Interviewer: A methionine sits at the heart of this site, ringed by binder side chains. The target is a Montipora G2/M phase-specific E3 ubiquitin-protein ligase-like protein, possibly a single domain.

Its sequence is: MAGMLEGSDGRKVPMHNCAAIKAGKFMLLGMMAGMSMVDGGPGLPVFSESVFHYIAKGTPRVGEVEDVPDPVKRKNLSQLRLVQTTEDLRNMVTSEDFVFLLDCGFPKPLALLQLAERDEVVECAIVHYTHYRIRGELDQLKEGLAKVGVLEAITRDPDLFKPCSNYRIH

The starting minibinder, with three helices, is: MSLREMIEDFAEKLYDIFEKFDLFDVFNNDDELLDKAIDELEEIADSSKEIYDRLVEKRRRKK

Designer: That is target M35. All structures and outcomes here are computed rather than measured, with each effect judged by comparing predicted interfaces. Each variant mutates the baseline, the best binder so far.

Interviewer: Would L34N+E42M+S48Y tighten or loosen the grip on the target?

Designer: Loosen it sharply, the prediction says, leaving no reliable pose. Binder L34 lies against target G24, K25 and L28, E42 pairs with target K147, and S48 hydrogen-bonds to the target's V148 backbone. Lost packing, lost charge and a crowding tyrosine could all contribute.

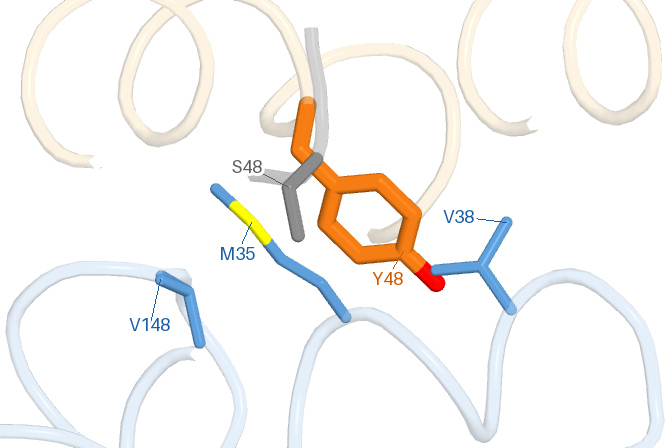
S48Y is overlaid on the earlier pose, with the old side chain gray, the new orange, and target M35, V38 and V148 blue. Each close-up shows one of several predicted models, with close polar atoms joined by dashes; a bond that most other predictions lack is treated as absent in the text.

Interviewer: How would you describe the impact of I7P+D35E+E57R on binding?

Designer: Strongly negative in the prediction, with the binder's placement uncertain. Its D35 and E57 only graze the target, while I7 rests on target V38. Proline may disrupt the first helix, and the arginine may repel target R156.

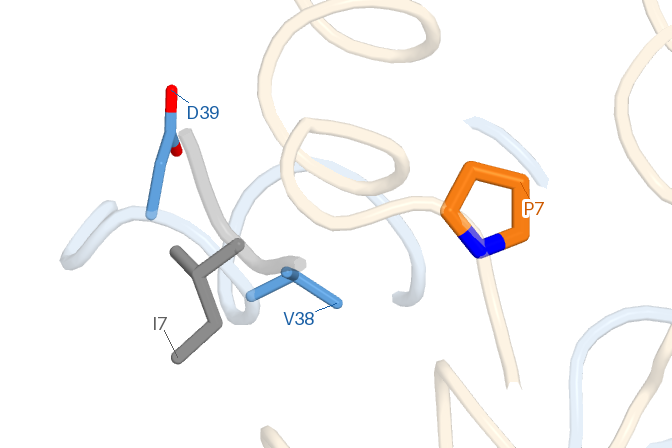
I7P is overlaid on the earlier pose near target V38 and D39.

Interviewer: Is L14W+I38G+K49Y an upgrade?

Designer: No, a large predicted downgrade, without a dependable pose. Binder L14 covers target M35, I38 meets target M27, L28 and M31, and K49 lies along target V148 and G149. Glycine removes packing and tryptophan adds bulk, but the mutations' effects cannot be separated.

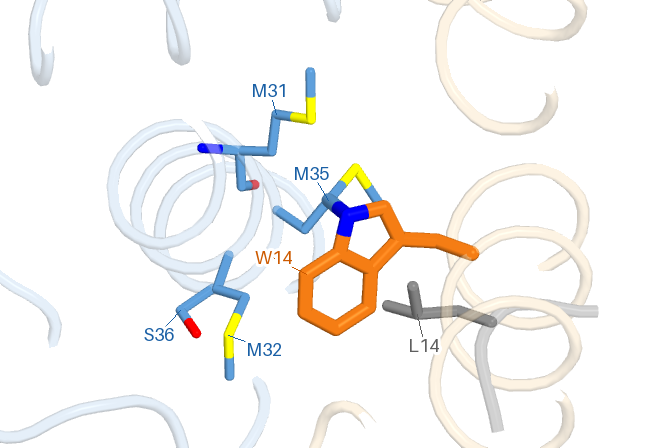
L14W appears with target M31, M32, M35 and S36.

Interviewer: Would F10I+L34Q+S48W strengthen or weaken the hold?

Designer: Weaken it greatly, as modelled, and no clear docking emerges. Binder F10 and S48 both touch target M35, so shrinking one and enlarging the other may spoil that fit. Glutamine also brings polarity beside target L28.

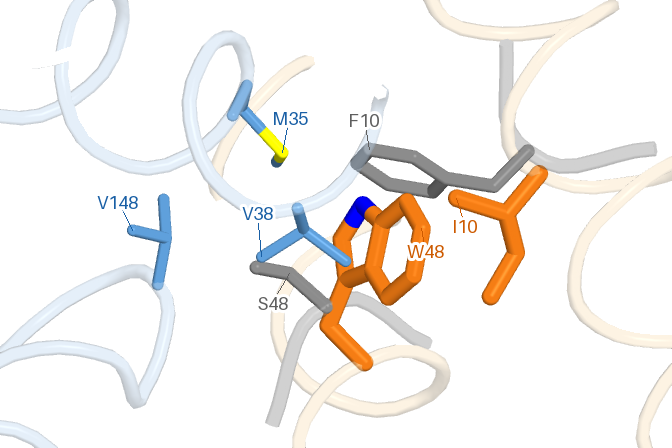
S48W and F10I appear with target M35, V38 and V148.

Interviewer: What impact does I7L+L14I+V56L have?

Designer: A very negative one is predicted, with no trustworthy pose. Binder I7 and L14 meet target V38 and M35 respectively, while V56 sits against target A153, R156 and D157. All stay hydrophobic, so shape probably matters at one or more of these positions.

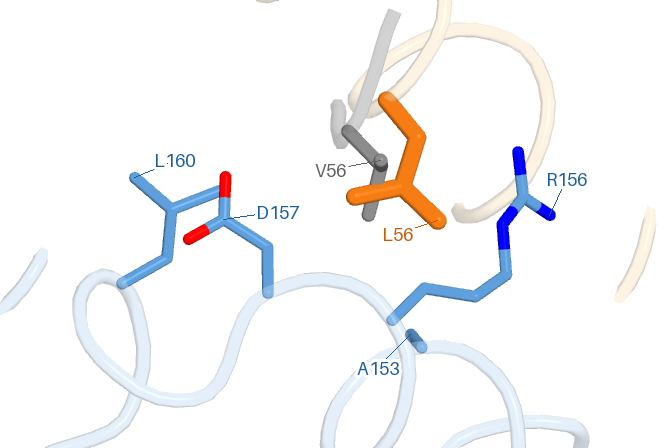
V56L appears with target A153, R156, D157 and L160.

Interviewer: Is Y52H alone an upgrade?

Designer: No, a steep computed downgrade that leaves the pose unresolved. Binder Y52 hydrogen-bonds to the target's G34 backbone and nestles against target V38, V150, A153 and F161. Histidine is shorter and more polar, and probably cannot both fill that space and reach the backbone.

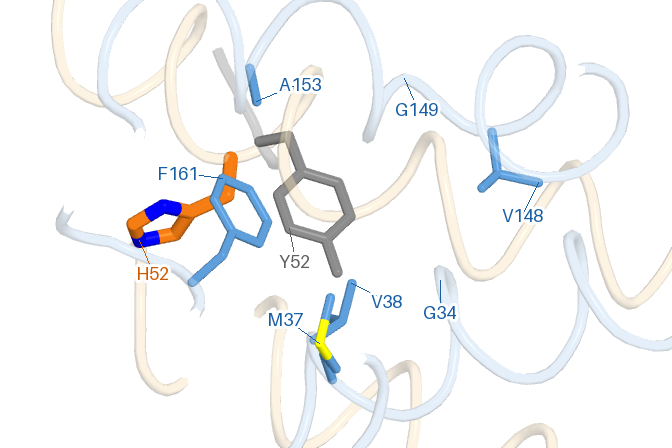
Y52H is overlaid on the earlier pose among target residues including G34, V38, A153 and F161.

Interviewer: Would K49N tighten or loosen the grip?

Designer: Loosen it badly, by prediction, with no convincing placement. Binder K49 has no salt bridge but leans on target V148 and G149. Its long hydrocarbon stem may be what counts, and asparagine is also less suited to a helix.

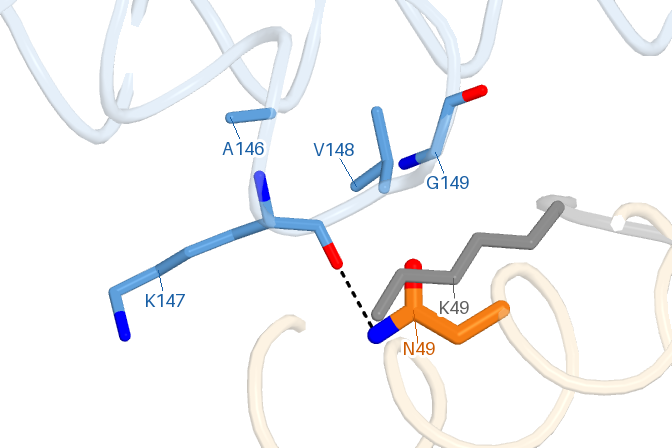
K49N appears with target A146, K147, V148 and G149.

Interviewer: How would you describe the impact of R60Q?

Designer: Positive, the prediction suggests, and this variant becomes the baseline. Binder R60 holds a positive charge close to target R156, whereas glutamine hydrogen-bonds to that residue's backbone. Trading repulsion for a neutral polar contact plausibly explains the gain. Nearby, binder Y52 gains contact with target G149, while binder R59 loses touch with target D159.

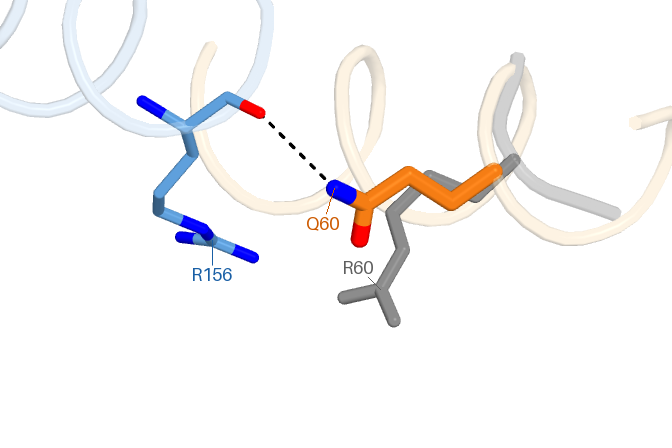
R60Q appears with target R156.

Interviewer: Is L41W+S48F+Y52N an upgrade on that?

Designer: No, a major predicted downgrade, lacking a credible pose. Binder L41 and S48 both contact target M35, where large rings may not fit. Asparagine also removes the tyrosine that bonds to target G34, already a sensitive spot.

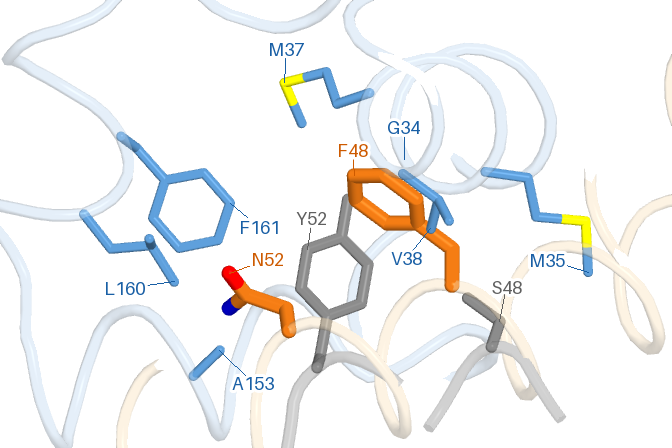
Y52N and S48F are overlaid on the earlier pose near target residues including G34, M35, V38 and F161.

Interviewer: Would L41Y+R59F+K63L firm up or relax the hold?

Designer: Relax it drastically, as computed, leaving the docking uncertain. Tyrosine may crowd target M31 and M35, where binder L41 sits, and phenylalanine cannot keep R59's salt bridge to target D157. Binder K63 has no consistent contact to lose.

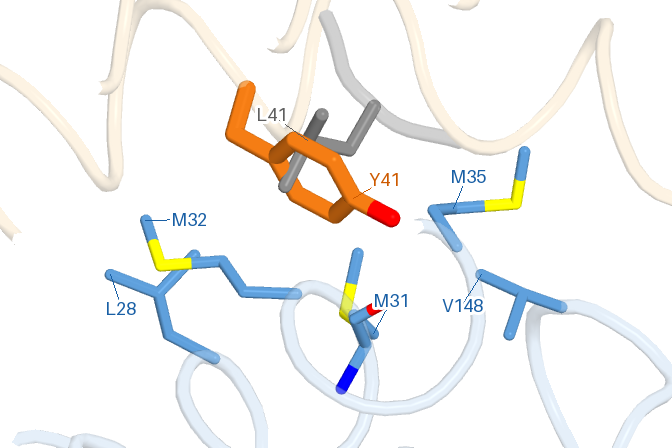
L41Y appears with target L28, M31, M32, M35 and V148.

Interviewer: What is the impact of F27L+L34V+E57N?

Designer: Positive, as modelled, and all three mutations join R60Q in the baseline. Binder L27 gives up target M1 but adds packing against target K25 and L29, retaining its backbone hydrogen bond to K25. Binder V34 keeps the leucine's partners, and N57 hydrogen-bonds to target R156, which the glutamate only brushes.

Elsewhere, binder F24 settles onto target M1 and M32, and binder D31 forms a salt bridge with target K25. Smaller side chains may let this end seat better, though no single mutation can take the credit.

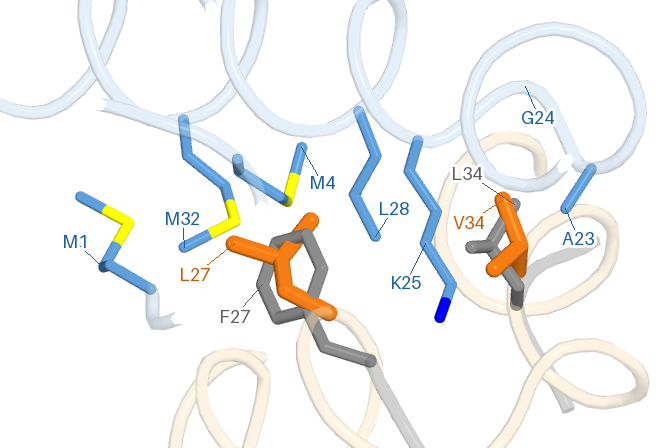
F27L and L34V appear with target residues including M1, M4, K25, L28 and M32.

Interviewer: Is F18L+L27V+N57Q an upgrade?

Designer: No, more of a predicted sidegrade, so the baseline stays. Binder L18 still touches target M32, but V27 loses target L28, L29 and M32, Q57 drops the bond to target R156, and binder F24 disengages. Binder L23 and V26 pick up target L28, perhaps compensating.

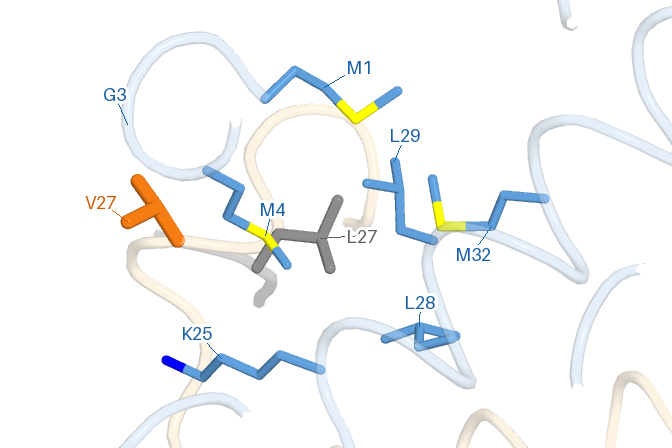
L27V appears with target residues including G3, M4, K25, L28 and M32.

Interviewer: Would I7M+F18I+F24I tighten or loosen the grip?

Designer: Loosen it severely in the prediction, with no settled pose. Binder F18 and F24 both cover target M32, so removing both rings may leave it poorly packed. The change at binder I7, against target V38, could matter too.

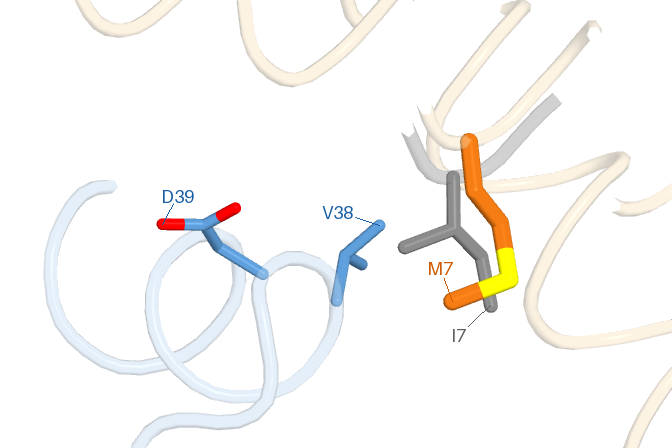
I7M appears with target V38 and D39.

Interviewer: How would you describe the impact of R59H?

Designer: Negligible, going by the prediction, and it is not kept. Histidine replaces the salt bridge to target D157 with a hydrogen bond and still touches target D157, D159 and L160. A polar partner may be enough here.

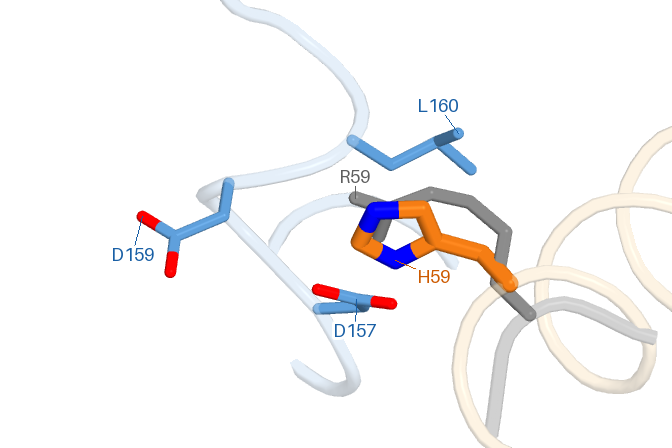
R59H appears with target D157, D159 and L160.

Interviewer: Is A37L an upgrade?

Designer: No, a computed sidegrade, leaving the baseline unchanged. Both side chains touch target L28, so the extra bulk finds no new partner. Meanwhile binder F24 loses target M1 and M32, and binder L27 stops packing against target K25.

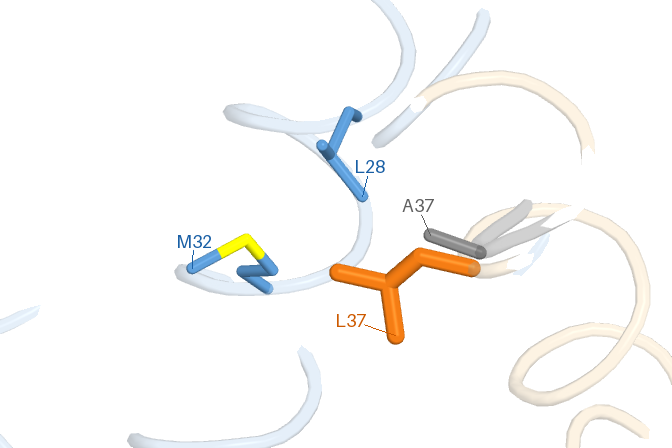
A37L appears with target L28 and M32.

Interviewer: Would L41I strengthen or weaken the hold?

Designer: Weaken it greatly, as predicted. Isoleucine still touches target M31 and M35, so its own contacts do not explain the drop. However, binder L27, S48 and K49 lose packing against target L29, M35 and V148 respectively. Branching nearer the backbone may shift how the helix sits.

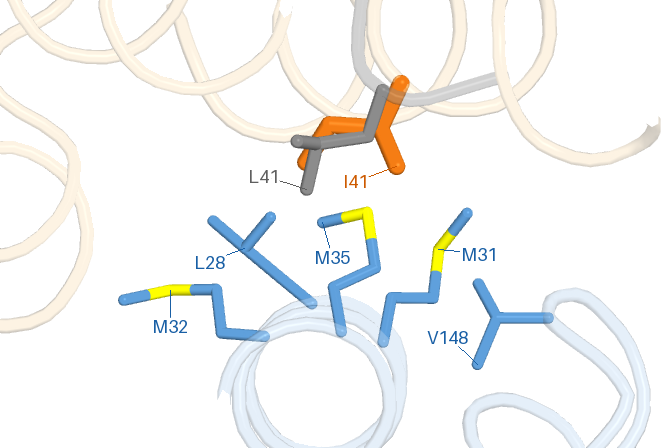
L41I appears with target L28, M31, M32, M35 and V148.

Interviewer: Which design comes out best overall?

Designer: The one carrying F27L+L34V+E57N+R60Q, which has a confident modelled interface and is predicted to bind better than the start.

Its sequence is: MSLREMIEDFAEKLYDIFEKFDLFDVLNNDDELVDKAIDELEEIADSSKEIYDRLVNKRQRKK

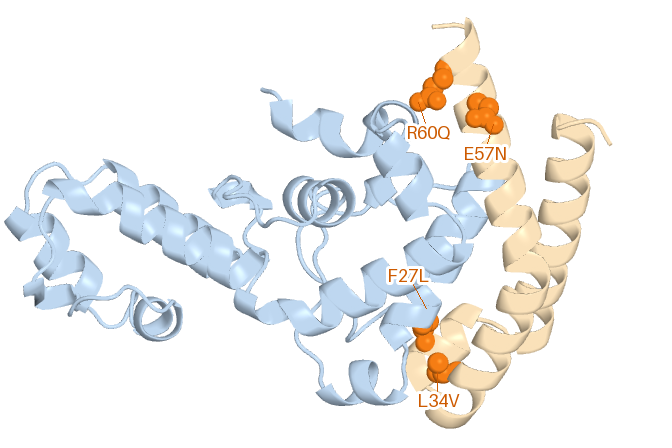
The final complex shows the target pale blue, the binder pale orange, and side chains differing from the start as orange spheres.

Interviewer: What does this target want from a binder?

Designer: The predictions favor closely fitted hydrophobic cover for target L28, M31, M32, M35 and V38. Single mutations argue most clearly for keeping binder leucine at 41, long-stemmed lysine at 49 and tyrosine at 52. Combined mutations suggest, less firmly, a small serine at 48, leucine at 27, valine at 34, and the existing nonpolar side chains at 7, 10, 14, 24 and 38.

Around the rim, they favor neutral hydrogen-bonding residues at binder 57 and 60 beside target R156, and arginine or histidine at 59 facing target D157. Binder acids at 31, 42 and 53 complement target K25, K147 and R156. They disfavor positive charge next to R156 and, more tentatively, proline or glycine in the contacting helices and bulky rings at binder 41 or 48. Near target M35, even swapping leucine for its isomer is predicted to be costly.